Biochemist: The target is a bacterial methyltransferase, with this sequence: MKISTGAEFYDNDEAFLAYTKHRQQKENANDTIEKPAILQLLGDVTDANVLDLGCGNAGFGAVLLKQGCFSYTGVDGSINMINAAQQQLLNYPNARVLHESMEHYTPPRTEYDLVTARLSLHYMEDLASIFTKVNQALKPEGRFIFSVEHPVITSTLQPSALRTNWTVDNYFSMGFRQQHWMGGYVQKYHRTLEEYFSLMQQSGFTVTNLKEACPQQEHFDNVETYERRMRIPLFLLMSGVKNR

The starting minibinder is: MTEEEEIRMDELLQQFYDLANQIGYLYNEYIELAGEAPKAYKEPIEFLRSSDPNEVLWDLADNPSVEKVEAIVNDLKNMKKNFEEAIEELKKQ

Predicted structure:
Amino acid sequence: MKISTGAEFYDNDEAFLAYTKHRQQKENANDTIEKPAILQLLGDVTDANVLDLGCGNAGFGAVLLKQGCFSYTGVDGSINMINAAQQQLLNYPNARVLHESMEHYTPPRTEYDLVTARLSLHYMEDLASIFTKVNQALKPEGRFIFSVEHPVITSTLQPSALRTNWTVDNYFSMGFRQQHWMGGYVQKYHRTLEEYFSLMQQSGFTVTNLKEACPQQEHFDNVETYERRMRIPLFLLMSGVKNR
Amino acid sequence: MTEEEEIRMDELLQQFYDLANQIGYLYNEYIELAGEAPKAYKEPIEFLRSSDPNEVLWDLADNPSVEKVEAIVNDLKNMKKNFEEAIEELKKQ
């Protein structure tokens, strides 16, 4: 057997690499479904002090800064994401990012007009503690807006998107779900839709909106993709206003 | 899809996730033995690894079909074989 620790190893798989690079984008669910929905919920962010929990590479932060928010603070537990976020926000002197886990971060009290958490809370076991910290960080009448994977999806972690159906099982048994992936695992915490709503109310918020992020055809180049996405709900979004 | 296509898709999905997981372990083992990731595979594997396993086939193929998923599975079989051969050669050094 010929050893190939160099060029031969690379050459044998160039077709797969070209295939994956060609296929790595365009109509992913986060950009076509979740992002338009949360931007609609946000409304006018002009002059707002914003805290973004689980900010990732801060691409969302750049959007809010372009829309005129007064300040942006992003928080993420991944150093790789923080490094990317710092590059993303390099030209915004009113932006910063912090390498902190959501569980252990304690934000300044009564500082923010808006707290966002996009597709991050469904990894968290103790959501009540996080919601309490968010409430404390908000000014009076401050807003909390979040998105999670839909409880239909988190009830059973399975690769069923190809069949455009989803098997719902153990829906009322809240707790961790685990899926092995690429030499490790993905772990998400399943909660019912009602549980998310109750946690908001118990944490001092009046819920002002709930969306399941119905896909809008204008965001799709491929009508077949749009039609398949209309078949199962992928996301749950909620907004609330601090009431105490 | 027909009932026969649904059965075939279930089989292909199981193969896809089994192969992806095996490749993830082989990638880790290669790095341990060689001290670095294989350059040709680093970008695509890190893309797959960072992807949501429930959505990754949508990222690889617009509007995936039995035929498209079968092609992806075949490509992963070749990738797995290449990793196994490369690791075996590193162990001889």
């Amino acid at each position: 057997m010929k050893i190939s620790t160099g060029a031969e190893f690379y050459d044998n798989d160039e077709a797969f690499l070209a295939y994956t690079k060609h296929r790595q984008q365009k109509e992913n669910a986060n950009d076509t479904i979740e992002k338009p929905a949360i931007l609609q919920l946000l409304g006018d962010v002009t002059d707002a002090n914003v805290l973004d929990l689980g900010c990732g590479n801060a691409g969302f932060g750049a959007v809010l800064l372009k829309q005129g928010c007064f300040s942006y603070t992003g928080v993420d537990g991944s150093i790789n994401m923080i490094n990317a976020a710092q590059q993303q926000l390099l030209n915004y002197p009113n932006a910063r990012v912090l390498h902190e886990s959501m569980e252990h971060y304690t934000p300044p009290r009564t500082e923010y007009d808006l707290v966002t958490a996009r597709l991050s809370l469904h990894y968290m076991e103790d959501l009540a503690s996080i919601f309490t910290k968010v409430n404390q960080a908000l000014k009076p009448e401050g807003r909390f807006i979040f998105s999670v994977e839909h409880p239909v999806i988190t009830s059973t972690l399975q690769p069923s998107a190809l069949r455009t159906n989803w098997t719902v099982d153990n829906y009322f048994s809240m707790g961790f779900r685990q899926q092995h992936w690429m030499g490790g695992y993905v772990q998400k915490y399943h909660r019912t839709l009602e549980e998310y709503f109750s946690l908001m109310q118990q944490s001092g918020f009046t819920v002002t909106n709930l969306k399941e992020a119905c896909p809008q055809q204008e965001h799709f180049d491929n009508v077949e993709t749009y039609e398949r996405r209309m078949r199962i709900p992928l996301f749950l979004l909620m907004s609330g206003v601090k009431n105490r | 899809m027909t009932e026969e296509e649904e059965i075939r898709m279930d089989e292909l999905l199981q193969q896809f996730y089994d192969l992806a997981n095996q490749i993830g372990y082989l990638y880790n083992e290669y790095i341990e033995l060689a001290g670095e990731a294989p350059k040709a595979y680093k970008e695509p594997i890190e893309f797959l690894r960072s992807s949501d396993p429930n959505e990754v086939l949508w990222d690889l193929a617009d509007n995936p079909s039995v035929e498209k998923v079968e092609a992806i599975v075949n490509d992963l079989k070749n990738m797995k074989k290449n990793f196994e051969e490369a690791i075996e050669e590193l162990k001889k050094q």

Structural biologist: All the structures and outcomes we discuss are computed predictions, not laboratory measurements.

Biochemist: The first candidate is D10Q+R49K. In the binder, D10 forms a salt bridge with target R163, while R49 rests against target M182 and hydrogen-bonds to its backbone. What happens?

Structural biologist: Predicted affinity is higher, and this becomes the parent. Q10 only grazes R163, and K49 stays against M182 without the hydrogen bond. Those losses don't explain the gain, and neither substitution can be credited alone.

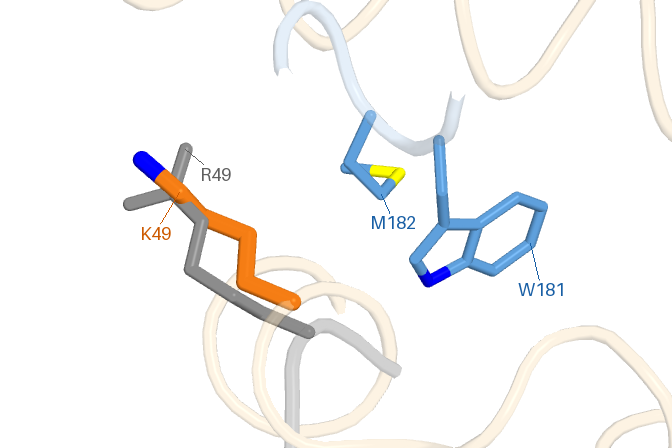
R49K beside target W181 and M182, with the old side chain gray, the new one orange and target residues blue. These views use one predicted model apiece and draw its polar contacts as dashes; the description keeps to bonds found in a majority of the models.

Biochemist: What about D62K? Binder D62 lightly brushes target E27 and T225.

Structural biologist: It comes out behind in the prediction. The lysine sits near target K26, so charge repulsion is a plausible cause. The binder also shifts, and its F16 leaves target W181.

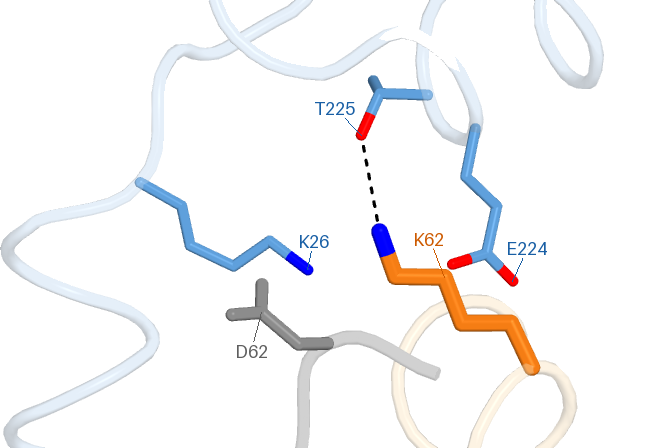
D62K near target K26, E224 and T225, with the old binder overlaid on the new pose.

Biochemist: And N54Y+E89Y? Binder N54 lies against target W166 and hydrogen-bonds to Q179, while binder E89 skims target T5.

Structural biologist: Predicted affinity is much lower. Y54 keeps the W166 contact but loses the hydrogen bond, and Y89 hardly reaches target I3. A bulky ring may suit position 54 poorly, though the paired substitutions leave the cause open.

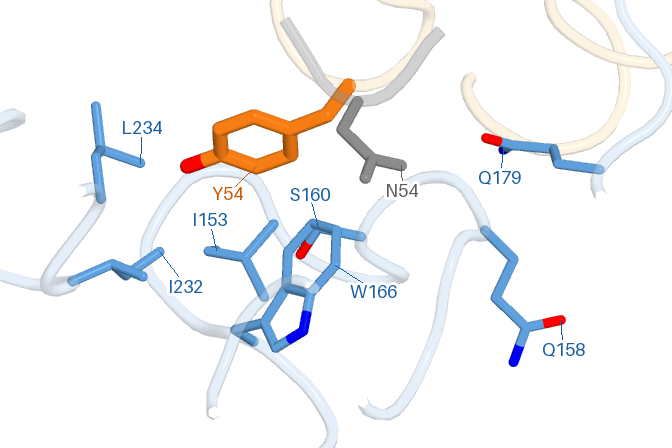
N54Y with target residues including W166 and Q179.

Biochemist: In helix 4, binder E85 is close to the similarly charged target E8. How does E85P fare?

Structural biologist: It is about level in the prediction, so the parent stays. Proline makes no lasting target contact. Any relief from repulsion may be small, or offset by proline's strain on a helix.

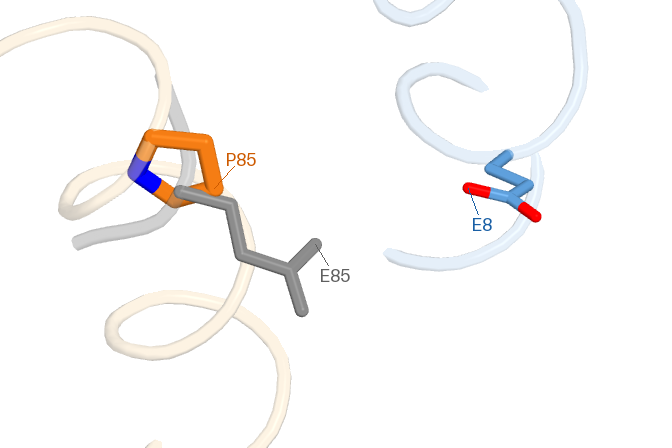
E85P near target E8.

Biochemist: Binder K39, in helix 2, has no stable partner on the target. What does K39D do?

Structural biologist: The charge reversal is predicted to be harmless, but no help. Aspartate finds no partner either, and binder P38 and F83 lose touch with target F9 at no evident cost.

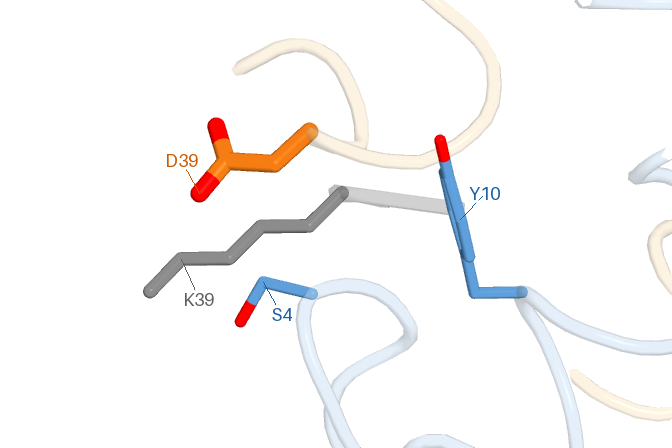
K39D with target S4 and Y10.

Biochemist: And K39R, at that same unengaged position?

Structural biologist: Predicted affinity is essentially unchanged. Arginine also stays out of steady contact, which probably explains why either charge is tolerated. The parent keeps K39.

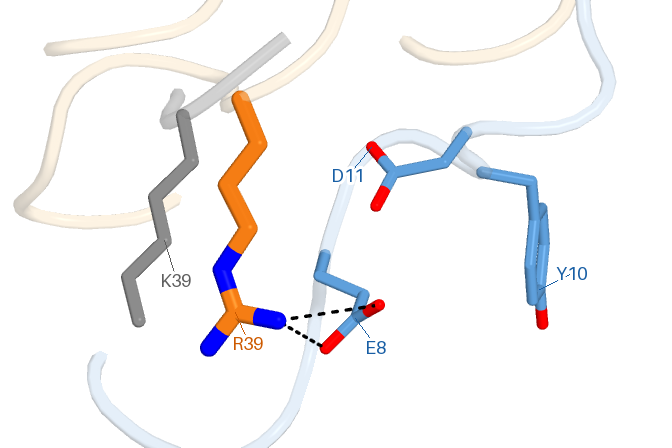
K39R with target E8, Y10 and D11.

Biochemist: How about E89D, shortening the binder side chain that skims target T5?

Structural biologist: It ties with the parent in the prediction. D89 brushes target I3, S4 and T5, contacts apparently too faint to matter. This doesn't tell us whether the earlier tyrosine there was harmless.

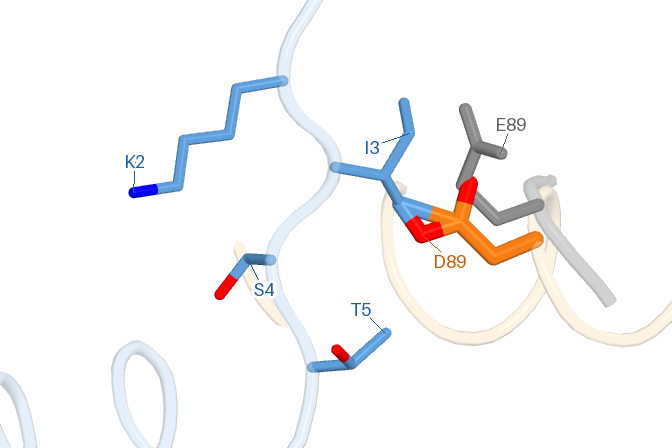
E89D beside target K2, I3, S4 and T5.

Biochemist: Binder F47, in helix 2, leans on target T20. What comes of F47L?

Structural biologist: It comes out ahead in the prediction and becomes the parent, keeping D10Q+R49K. Leucine reaches both T20 and Q24 on the target, and the binder repositions. Its P44 meets target T20 and its Y41 hydrogen-bonds to target D13, while its E55 loses a salt bridge to target R229. The smaller side chain may seat helix 2 better against the target helix.

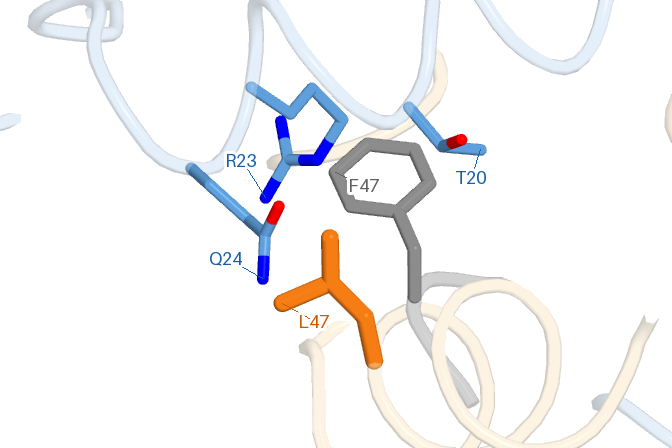
F47L against target T20, R23 and Q24.

Biochemist: Consider A20Q+V56I. Binder A20 and V56 both touch target W181. V56 also contacts target R23 and Y19, with a backbone hydrogen bond to Y19.

Structural biologist: Predicted affinity hardly moves, so neither is kept. Q20 adds target M182 to its contacts, while I56 keeps R23 and W181 but loses Y19. The gains and losses may cancel.

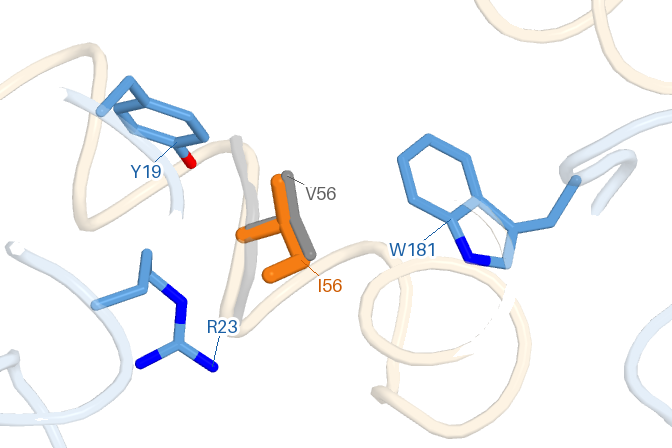
V56I among target Y19, R23 and W181.

Biochemist: Binder E55 now rests against target N30 and hydrogen-bonds to it. What about E55D?

Structural biologist: It is predicted to be neutral, and E55 stays. The shorter acid trades N30 for a salt bridge with target R23, apparently an even exchange of polar partners.

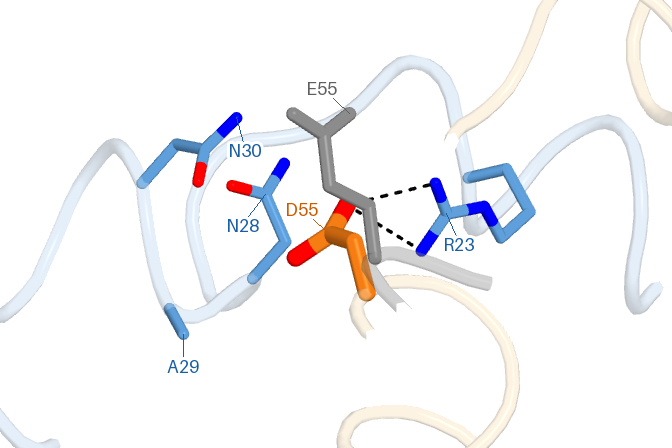
E55D with target R23, N28, A29 and N30.

Biochemist: What happens with A86E? Binder A86, in helix 4, makes only glancing contact with target I3.

Structural biologist: That is predicted to be very harmful. Glutamate presses against target F9. Placing a charge against that hydrophobic ring may cost it hydration with no opposite charge to compensate, so an added contact can be a liability.

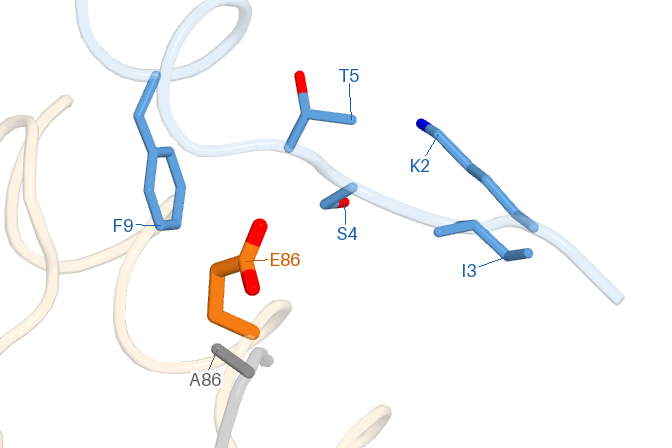
A86E near target I3, T5 and F9.

Biochemist: Binder Q10 only grazes target R163. How does Q10A compare?

Structural biologist: It comes out even in the prediction, and Q10 stays. Alanine has no persistent target contact, which suggests that glutamine contributes little directly.

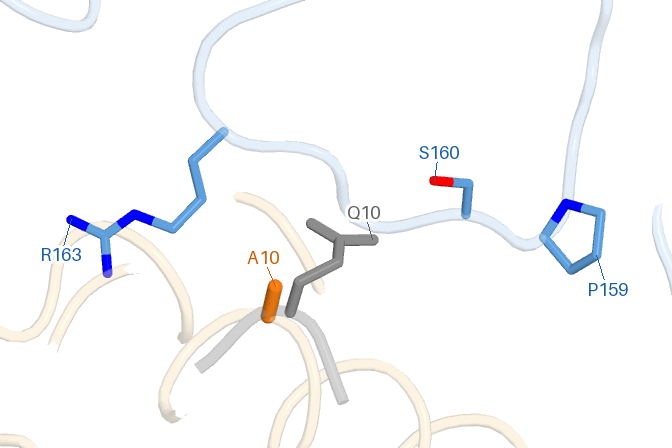
Q10A with target P159, S160 and R163.

Biochemist: One helical turn along, binder L13 nestles against target R163. What does L13Y do?

Structural biologist: Predicted affinity is lower. Tyrosine contacts target L162 instead. Leucine may fit the hydrocarbon stretch of the arginine side chain better than a large ring does.

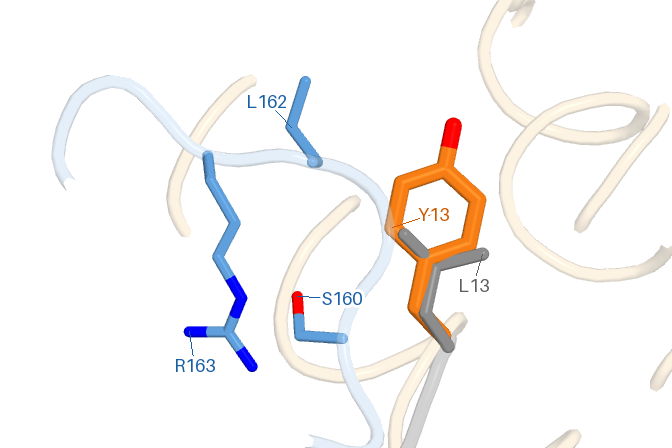
L13Y beside target S160, L162 and R163.

Biochemist: And L13W+W58I? Binder L13 lies on target R163. Binder W58, in helix 3, sits against target I153, L234 and F235, and its backbone hydrogen-bonds to R229.

Structural biologist: The pair falls behind in the prediction. W13 moves to target L162 and R228. I58 touches target N30 and L234 but loses I153, F235 and the hydrogen bond, and binder D62 loses its salt bridge to target R228. Isoleucine may underfill the hydrophobic site, but W13 could also be responsible, given the tyrosine result.

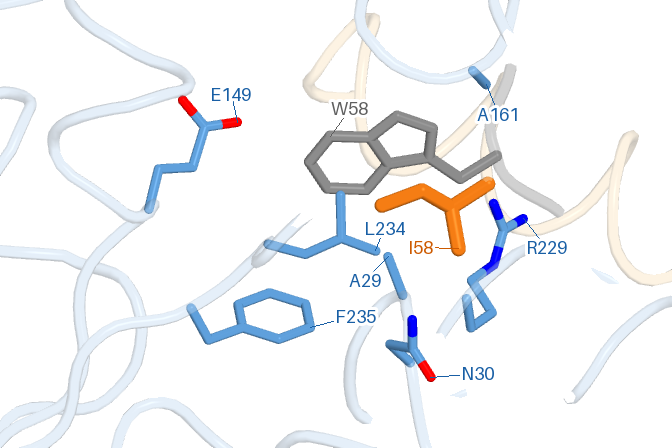
W58I with target residues including N30, R229, L234 and F235.

Biochemist: What of D75S? Binder D75 touches target D13 and F16 and hydrogen-bonds to the target backbone at E14, A15 and F16, although it shares the charge of D13.

Structural biologist: It is predicted to be harmful. Serine still touches D13 and F16, but the hydrogen bonds disappear along with the charge clash. Aspartate probably caps the exposed backbone NH groups at the start of that target helix, a benefit that would outweigh the repulsion.

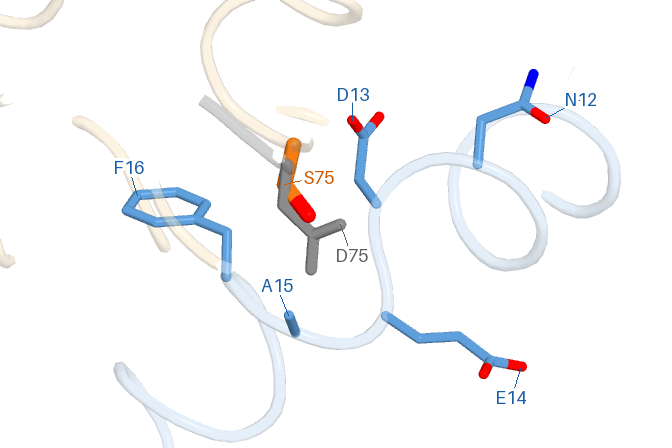
D75S beside target N12, D13, E14, A15 and F16.

Biochemist: Which design is best overall?

Structural biologist: The one carrying D10Q+F47L+R49K. Its predicted affinity is far higher than the starting design's, and its interface is modelled with confidence. Its sequence is: MTEEEEIRMQELLQQFYDLANQIGYLYNEYIELAGEAPKAYKEPIELLKSSDPNEVLWDLADNPSVEKVEAIVNDLKNMKKNFEEAIEELKKQ

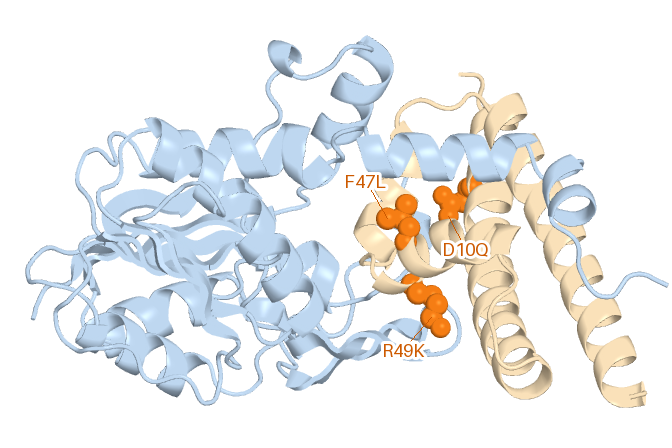
The whole final complex, with the target pale blue, the binder pale orange and side chains that differ from the start as orange spheres.

Biochemist: So what does this target want from a binder?

Structural biologist: The predictions favor hydrophobic coverage with well-placed polar groups. Binder Y17, A20, P53 and V56 surround target W181, and binder P44, L48, I72, L76 and M79 cover target F16, though most of these are never varied here. The substitutions more directly support leucine at binder position 47, against target T20 and Q24, leucine at 13, against target R163, and a small residue at 86, near target F9.

Among polar groups, they favor aspartate at binder position 75 to cap the target helix, and an acid at 62, which ends up paired with target R228 and R229. Binder N54, hydrogen-bonded to target E149 and Q179, and binder W58, in its hydrophobic site, look worth keeping, although each is changed only as part of a pair.

They disfavor large aromatics at binder position 13, lysine at 62, serine at 75 and especially glutamate at 86. Binder positions 10, 39, 55, 85 and 89 tolerate the single substitutions tried, with no predicted gain.